Tuning a nanobody against a VRR-NUC domain protein

The starting design was a nanobody that set all three of its binding loops against a VRR-NUC domain-containing protein from an uncultured Paraglaciecola species. Every structure and binding outcome here was predicted by computer, and none was measured in the lab.

Target: MLTEAQEQKAVAQYLDYTGLLWCHVPNGGKRNKIIAANLKREGAKAGVPDILIFEPVHKFVGTAIELKIQKGGRLSEPQKEWLQALQDRNWCTRVCNGADYAIQVIKELYGV

Starting nanobody: QVQLQESGGGLVQPGGSLRLSCSASGSNFRHYNFGWYRQALGKQRELVANITFLDKTDYIDSVKGRFTISRDNAKNMVYLQMNSLKPEDTAVYFCNAVNSAYEDSDDAIDYWGQGTQVTVSS

The two are predicted to dock like this:
Amino acid sequence: MLTEAQEQKAVAQYLDYTGLLWCHVPNGGKRNKIIAANLKREGAKAGVPDILIFEPVHKFVGTAIELKIQKGGRLSEPQKEWLQALQDRNWCTRVCNGADYAIQVIKELYGV
Amino acid sequence: QVQLQESGGGLVQPGGSLRLSCSASGSNFRHYNFGWYRQALGKQRELVANITFLDKTDYIDSVKGRFTISRDNAKNMVYLQMNSLKPEDTAVYFCNAVNSAYEDSDDAIDYWGQGTQVTVSS
């Protein structure tokens, strides 16, 4: 069973191969209190989806993917709020359990 | 946070047609996957047709070629056009909605309408 970081790396390798304009938003991980506080002051926000794809698709302006490990799990309230706000702004949004599923979703959306 | 209301059911002769409508209120209609389910007396509720937020459709074999699911994002409406109706199509028909972001997620919520009766006389 892959870790969240391993799942993210797998999707990143795939997305780099595709040539789509995308980025990872690193909202998790191990940080000391000083670094976390400074990132928040610099505009880091809890709950932003892990993957943002800046490519229009099927009349949506972009795609946001919240990546979970294959076992899944419930989203935090900030994560749900971000997905709702992005849908309100015409983003395609998906919660994907595992990198394989996320890659399938990206292929289905973009034909890559 | 979606409310669904079906209409268009009724009594029809075999070979006839009906168009069911599902009105969806709430935000983000274009982001939802919709389905029509039916439940005949004494039977389990079964999926009949679905349409995704990407407009992909699927049908059970017994209705292929006779039923057509469609959606109108501008009007927040989902439709089921039912042609060549048979007595075995008699059932209560339910509209279903799931936010596409949460498909196959632990946080998925199914929203249901109250149902509309379709009766095909023998």

Residues are numbered sequentially along each chain, not by an antibody scheme. CDR1 lay against the target's Phe60, Gln87, Asp88 and Asn90, while CDR2 met its His58, Phe60, Cys92, Glu108 and Leu109. CDR3 ran along the target strand from Thr93 to Val95, then reached the target's Arg74 and Lys80 with an acidic side chain. Each round altered the best design so far, called the reference, and was judged against it.

1. The first round made p.Ser27Gln/p.Leu54Asn. In CDR1, Ser27 had only grazed the target's Gln84, while Leu54 in CDR2 had rested against target His58 and Leu109. Computed binding went down sharply, and both changes were dropped. The variant could not be placed reliably on the target. Losing a hydrophobic contact was a plausible cause, though neither change was tested alone.

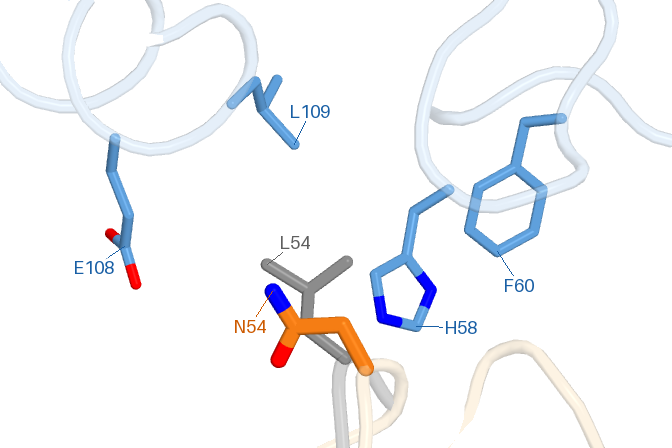
The p.Leu54Asn change, laid onto the earlier pose, with the old side chain gray, the new one orange, and target His58, Phe60, Glu108 and Leu109 blue. Each close-up shows one of several predicted models, with close polar atoms joined by dashes; the text goes by what most predictions agree on, which may be fewer bonds.

2. Next, p.Phe53Tyr added a hydroxyl to a CDR2 ring that lay against the target's Phe60 and Cys92. The variant scored about level with the reference and was not kept. Tyrosine preserved the packing and hydrogen-bonded to target Arg94. That bond may only have repaid the cost of taking the hydroxyl out of water.

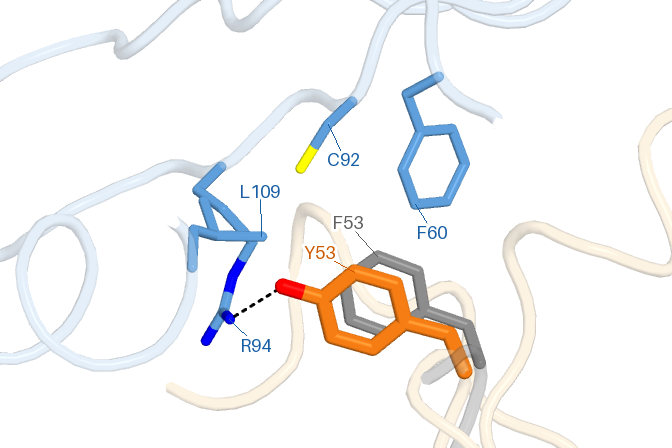
The p.Phe53Tyr change beside target Phe60, Cys92, Arg94 and Leu109.

3. The pair p.Leu54Glu/p.Ser100Thr replaced the leucine touching target His58 and Leu109, along with a CDR3 serine whose backbone bonded to target Arg94. It scored far below the reference. Thr100 kept the backbone bond, and Glu54 hydrogen-bonded to His58 but no longer reached Leu109. The binder's Asp106 also let go of target Gly73. A charge beside a hydrophobic patch was the likelier problem, but the threonine could have contributed.

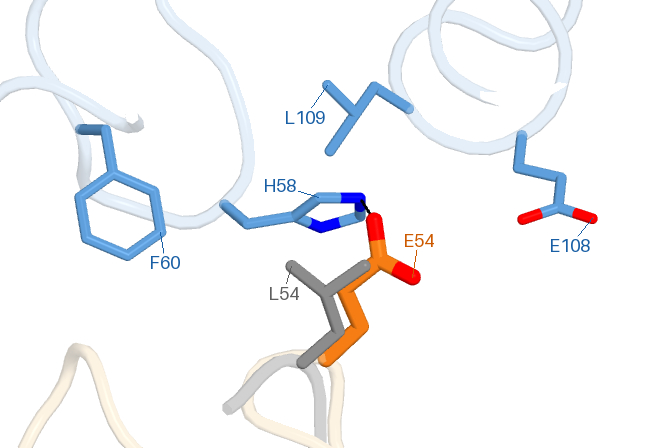
The p.Leu54Glu change with target His58, Phe60, Glu108 and Leu109.

4. In CDR1, p.His31Asn removed a ring that sat against the target's Phe60 and Gln87 and hydrogen-bonded to the latter's backbone. The change was expected to reduce affinity, so histidine stayed. Asparagine still touched both residues but lost the bond, probably because its shorter side chain could not put a donor in the same place.

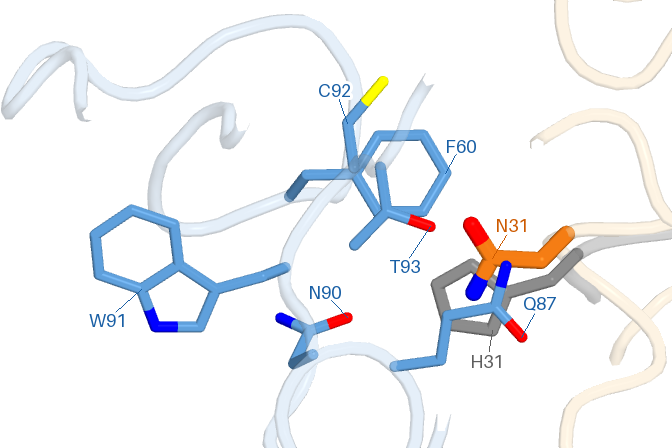
The p.His31Asn change near target Phe60, Gln87 and Asn90.

5. With p.Asn99Arg, a long, positive side chain replaced a small CDR3 amide that hydrogen-bonded to target Gln87. Computed binding fell steeply, and the reference stood. No dependable model of the complex emerged, so the explanation is tentative: arginine's bulk or charge may have been a poor fit against this target helix.

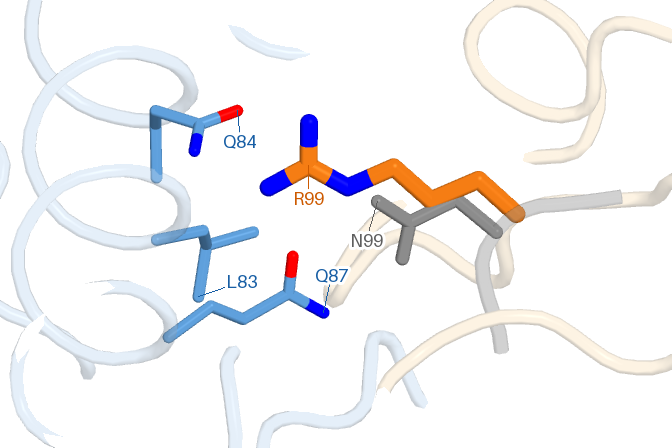
The p.Asn99Arg change, laid onto the earlier pose, with target Leu83, Gln84 and Gln87.

6. The change p.Asn28Ser shortened a CDR1 residue that leaned on target Gln87 and hydrogen-bonded to target Asp88. Predicted affinity hardly moved, and asparagine was retained. Serine kept the Asp88 bond and exchanged the Gln87 packing for a bond to target Gln84, apparently an even trade.

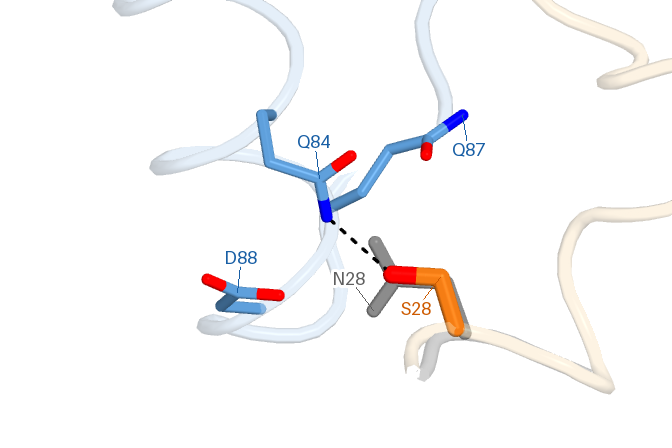
The p.Asn28Ser change alongside target Gln84, Gln87 and Asp88.

7. In CDR3, p.Ala101Ser altered a residue that nestled against target Thr93 and paired backbone to backbone with target Val95. It scored below the reference and was set aside. Yet serine kept those contacts and added hydrogen bonds to the target's Gln87 and Thr93, while the binder's Asp106 lost its packing against target Gly73. Burying a hydroxyl may have cost more than the new bonds returned.

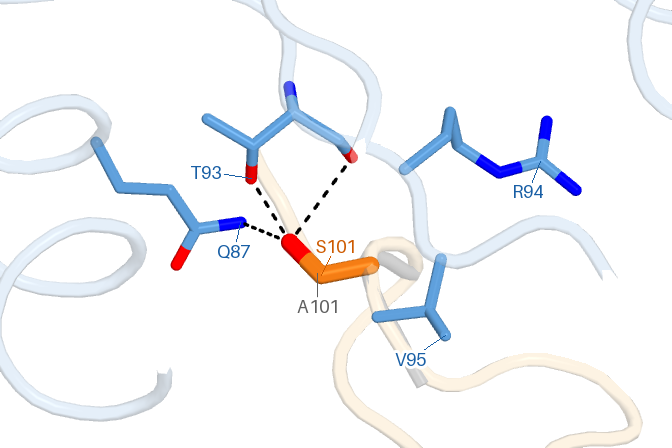
The p.Ala101Ser change with target Gln87, Thr93, Arg94 and Val95.

8. Two CDR3 changes came together in p.Ser100Asp/p.Asp107Gly. Ser100 had bonded through its backbone to target Arg94. Asp107 had formed salt bridges with target Arg74 and Lys80 and a hydrogen bond to the backbone of target Leu75. The pair was expected to reduce affinity greatly and was discarded. Its position on the target was too uncertain to read contacts from. Glycine cannot make salt bridges and may have loosened the loop, although the new aspartate could also have mattered.

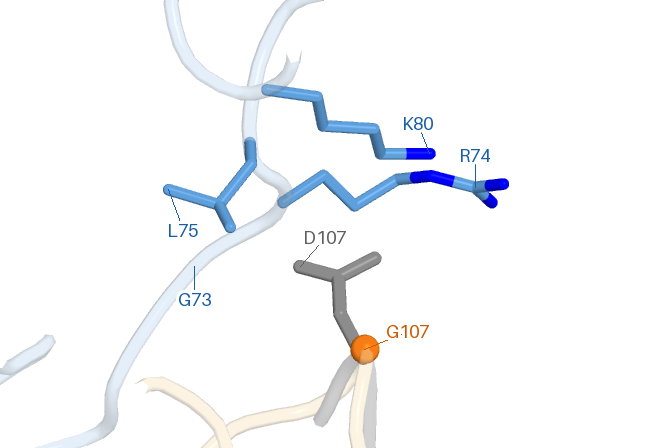
The p.Asp107Gly change with target Gly73, Arg74, Leu75 and Lys80.

9. This round tried p.Ser27Val/p.Leu54Pro, replacing the serine that brushed target Gln84 and the leucine that met target His58 and Leu109. The result scored well below the reference, a large loss. Val27 made no lasting contact, and Pro54 touched only His58, although the binder's Phe53 now reached Leu109. Proline may have been too short or have distorted CDR2. Every replacement of Leu54 had fared badly, but always alongside another change.

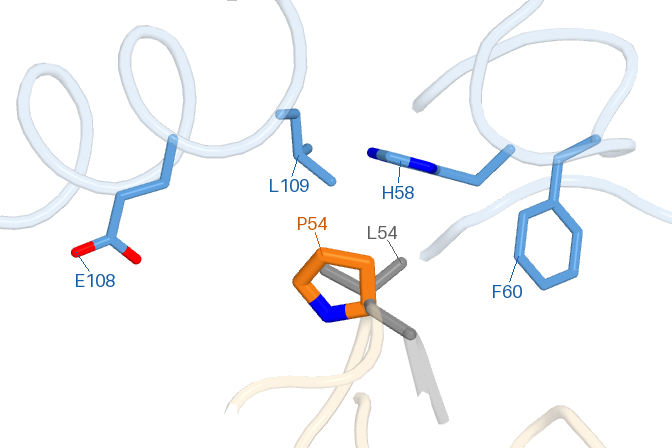
The p.Leu54Pro change among target His58, Phe60, Glu108 and Leu109.

10. In CDR1, p.Arg30Gln removed the charge from a residue that hydrogen-bonded to target Asn90. Computed binding went up, and the variant became the reference. Gln30 only skimmed target Phe60 and Asn90, while the neighbouring binder residue His31 gained packing against Asn90. These contacts explained little, though a smaller, neutral side chain may have let the loop settle more comfortably.

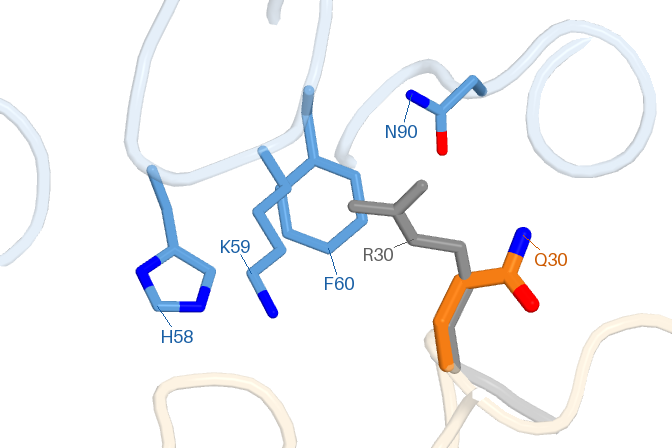
The p.Arg30Gln change near target His58, Lys59, Phe60 and Asn90.

11. The CDR3 change p.Asp104Asn swapped an acid for its amide at a residue that hydrogen-bonded to target Tyr101. It was expected to enhance affinity and was carried forward with Gln30. Asn104 kept the bond, packed against the tyrosine and bonded through its backbone to target Asn97. In CDR2, Leu54 and Asp55 gained packing with target Glu108 and His58, respectively. A neutral amide sheds water more easily than a carboxylate, which may have allowed a closer fit to the ring.

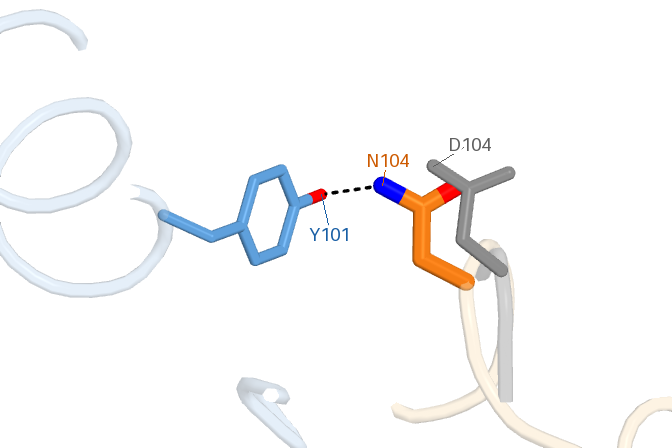
The p.Asp104Asn change beside target Tyr101.

12. With p.Asp107Ile, a hydrophobic side chain replaced the CDR3 acid that lay against target Arg74, formed a salt bridge with target Lys80 and bonded to the backbone of target Leu75. Computed binding went down, so aspartate remained. Isoleucine touched only Leu75, and the binder's Asn104, Ser105 and Asp106 all lost contacts. The acid probably anchored this stretch of loop to the basic patch, consistent with round 8.

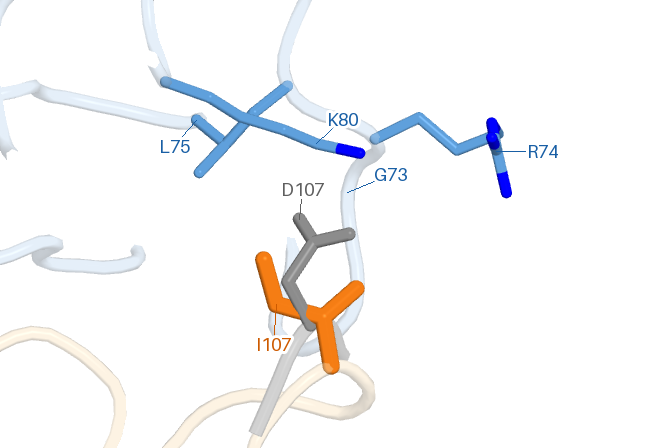
The p.Asp107Ile change with target Gly73, Arg74, Leu75 and Lys80.

13. In CDR2, p.Thr52Ser/p.Phe53Tyr changed a threonine with no persistent target contact and the ring lying on target Phe60 and Cys92. Computed binding was essentially unchanged, and neither was adopted. Ser52 also stayed out of contact. Tyr53 kept its packing, added packing and a hydrogen bond with target Arg94, and bonded through its backbone to target Lys59. However, the binder's Asp55 and Asn104 lost hydrogen bonds to target His58 and Tyr101, perhaps cancelling the gains.

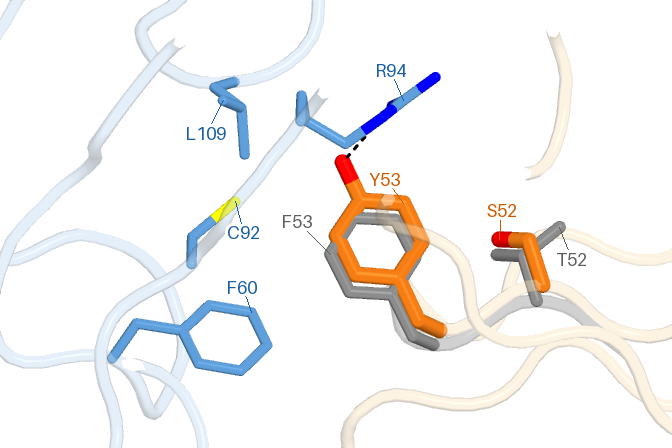
The p.Thr52Ser/p.Phe53Tyr changes with target Phe60, Cys92, Arg94 and Leu109.

14. The change p.His31Thr revisited the CDR1 histidine, which now touched target Phe60, Gln87 and Asn90 and still bonded to the Gln87 backbone. The variant scored below the reference and was dropped. Of those contacts, threonine retained only the packing against Gln87. As with asparagine, a smaller side chain seemed unable to match the ring's reach.

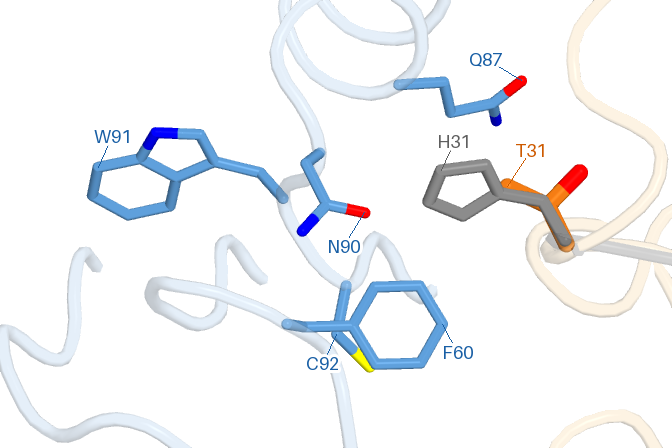
The p.His31Thr change near target Phe60, Gln87 and Asn90.

15. In CDR3, p.Asn99Asp gave a negative charge to the residue that hydrogen-bonded to target Gln87. This was expected to reduce affinity, and the reference held. The bond survived and contacts were even added elsewhere, so the contacts did not account for the loss. Together with round 5, the result suggested that this site disfavors a charge of either sign.

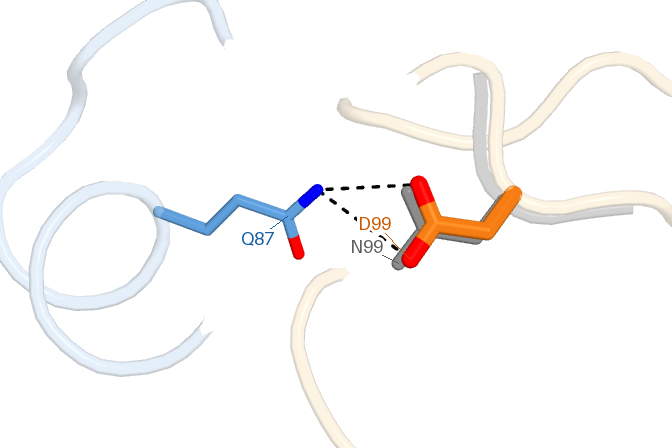
The p.Asn99Asp change beside target Gln87.

16. The pair p.Phe53Tyr/p.Ala108Arg altered the CDR2 ring on target Phe60 and Cys92, plus a CDR3 alanine with no regular hold on the target. It scored above the reference, and both changes were kept. Tyr53 packed against target Phe60, Cys92, Arg94 and Leu109 and hydrogen-bonded to Arg94, while Arg108 found no stable partner on the target. Tyrosine had made no clear difference in earlier rounds and arginine was never tried alone, so neither could take sole credit. Arginine may have acted indirectly, through loop shape or overall charge.

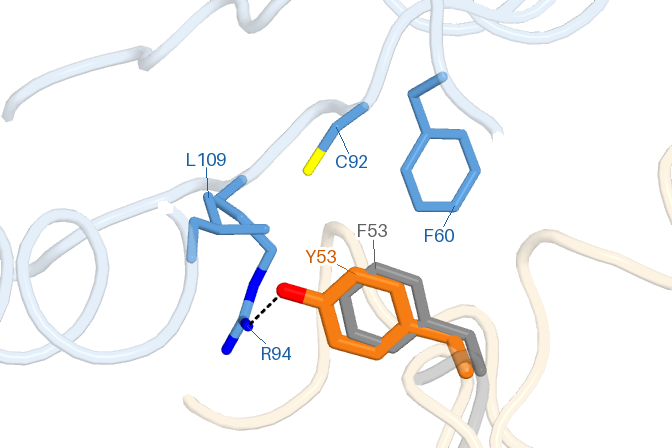
The p.Phe53Tyr change among target Phe60, Cys92, Arg94 and Leu109.

The best design carried p.Arg30Gln/p.Phe53Tyr/p.Asp104Asn/p.Ala108Arg. It scored far above the starting nanobody, and its interface was predicted with confidence. In that model, the binder's Gln30 hydrogen-bonded to target Asn90, and its Asp55 formed a salt bridge with target Lys59.

Final nanobody: QVQLQESGGGLVQPGGSLRLSCSASGSNFQHYNFGWYRQALGKQRELVANITYLDKTDYIDSVKGRFTISRDNAKNMVYLQMNSLKPEDTAVYFCNAVNSAYENSDDRIDYWGQGTQVTVSS

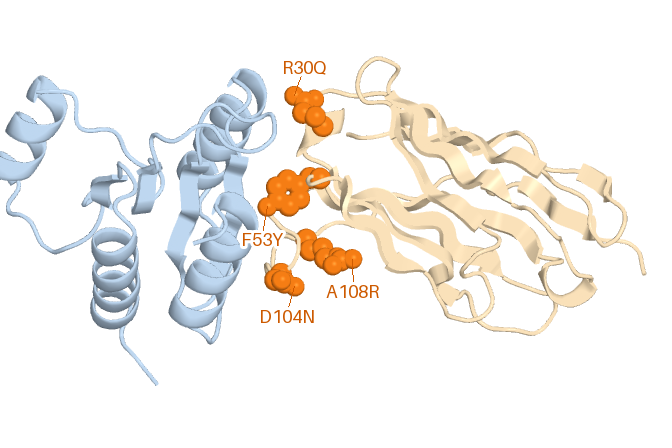
The whole final complex, with the target pale blue, the binder pale orange and the side chains that differ from the start as orange spheres.

Against this target, the predictions favored a CDR3 that paired its backbone with the target strand at Arg94 and Val95. On the binder, that went with a small, nonpolar Ala101, a neutral Asn99 facing target Gln87, and a neutral Asn104 against target Tyr101. An acid was favored at binder position 107, opposite target Arg74 and Lys80. The binder's Tyr102 packing and the salt bridges from its Lys56 and Glu103 were present at both start and finish, but those residues were never varied.

In the other loops, the predictions favored His31 for its packing and its bond to the target backbone, glutamine over arginine at binder position 30, and an aromatic ring at 53 against target Phe60 and Cys92. Tyrosine there came out ahead only in the design that also had Arg108. A hydrophobic Leu54 reaching target Leu109 also appeared important, though that evidence came from paired changes, while binder position 28 tolerated serine.

The predictions argued against shrinking the binder's His31, charging Asn99, removing the acid at 107, or putting a polar residue or proline at 54. They also gave no automatic reward for extra hydrogen bonds: serine at binder position 101 added them, and computed binding still went down.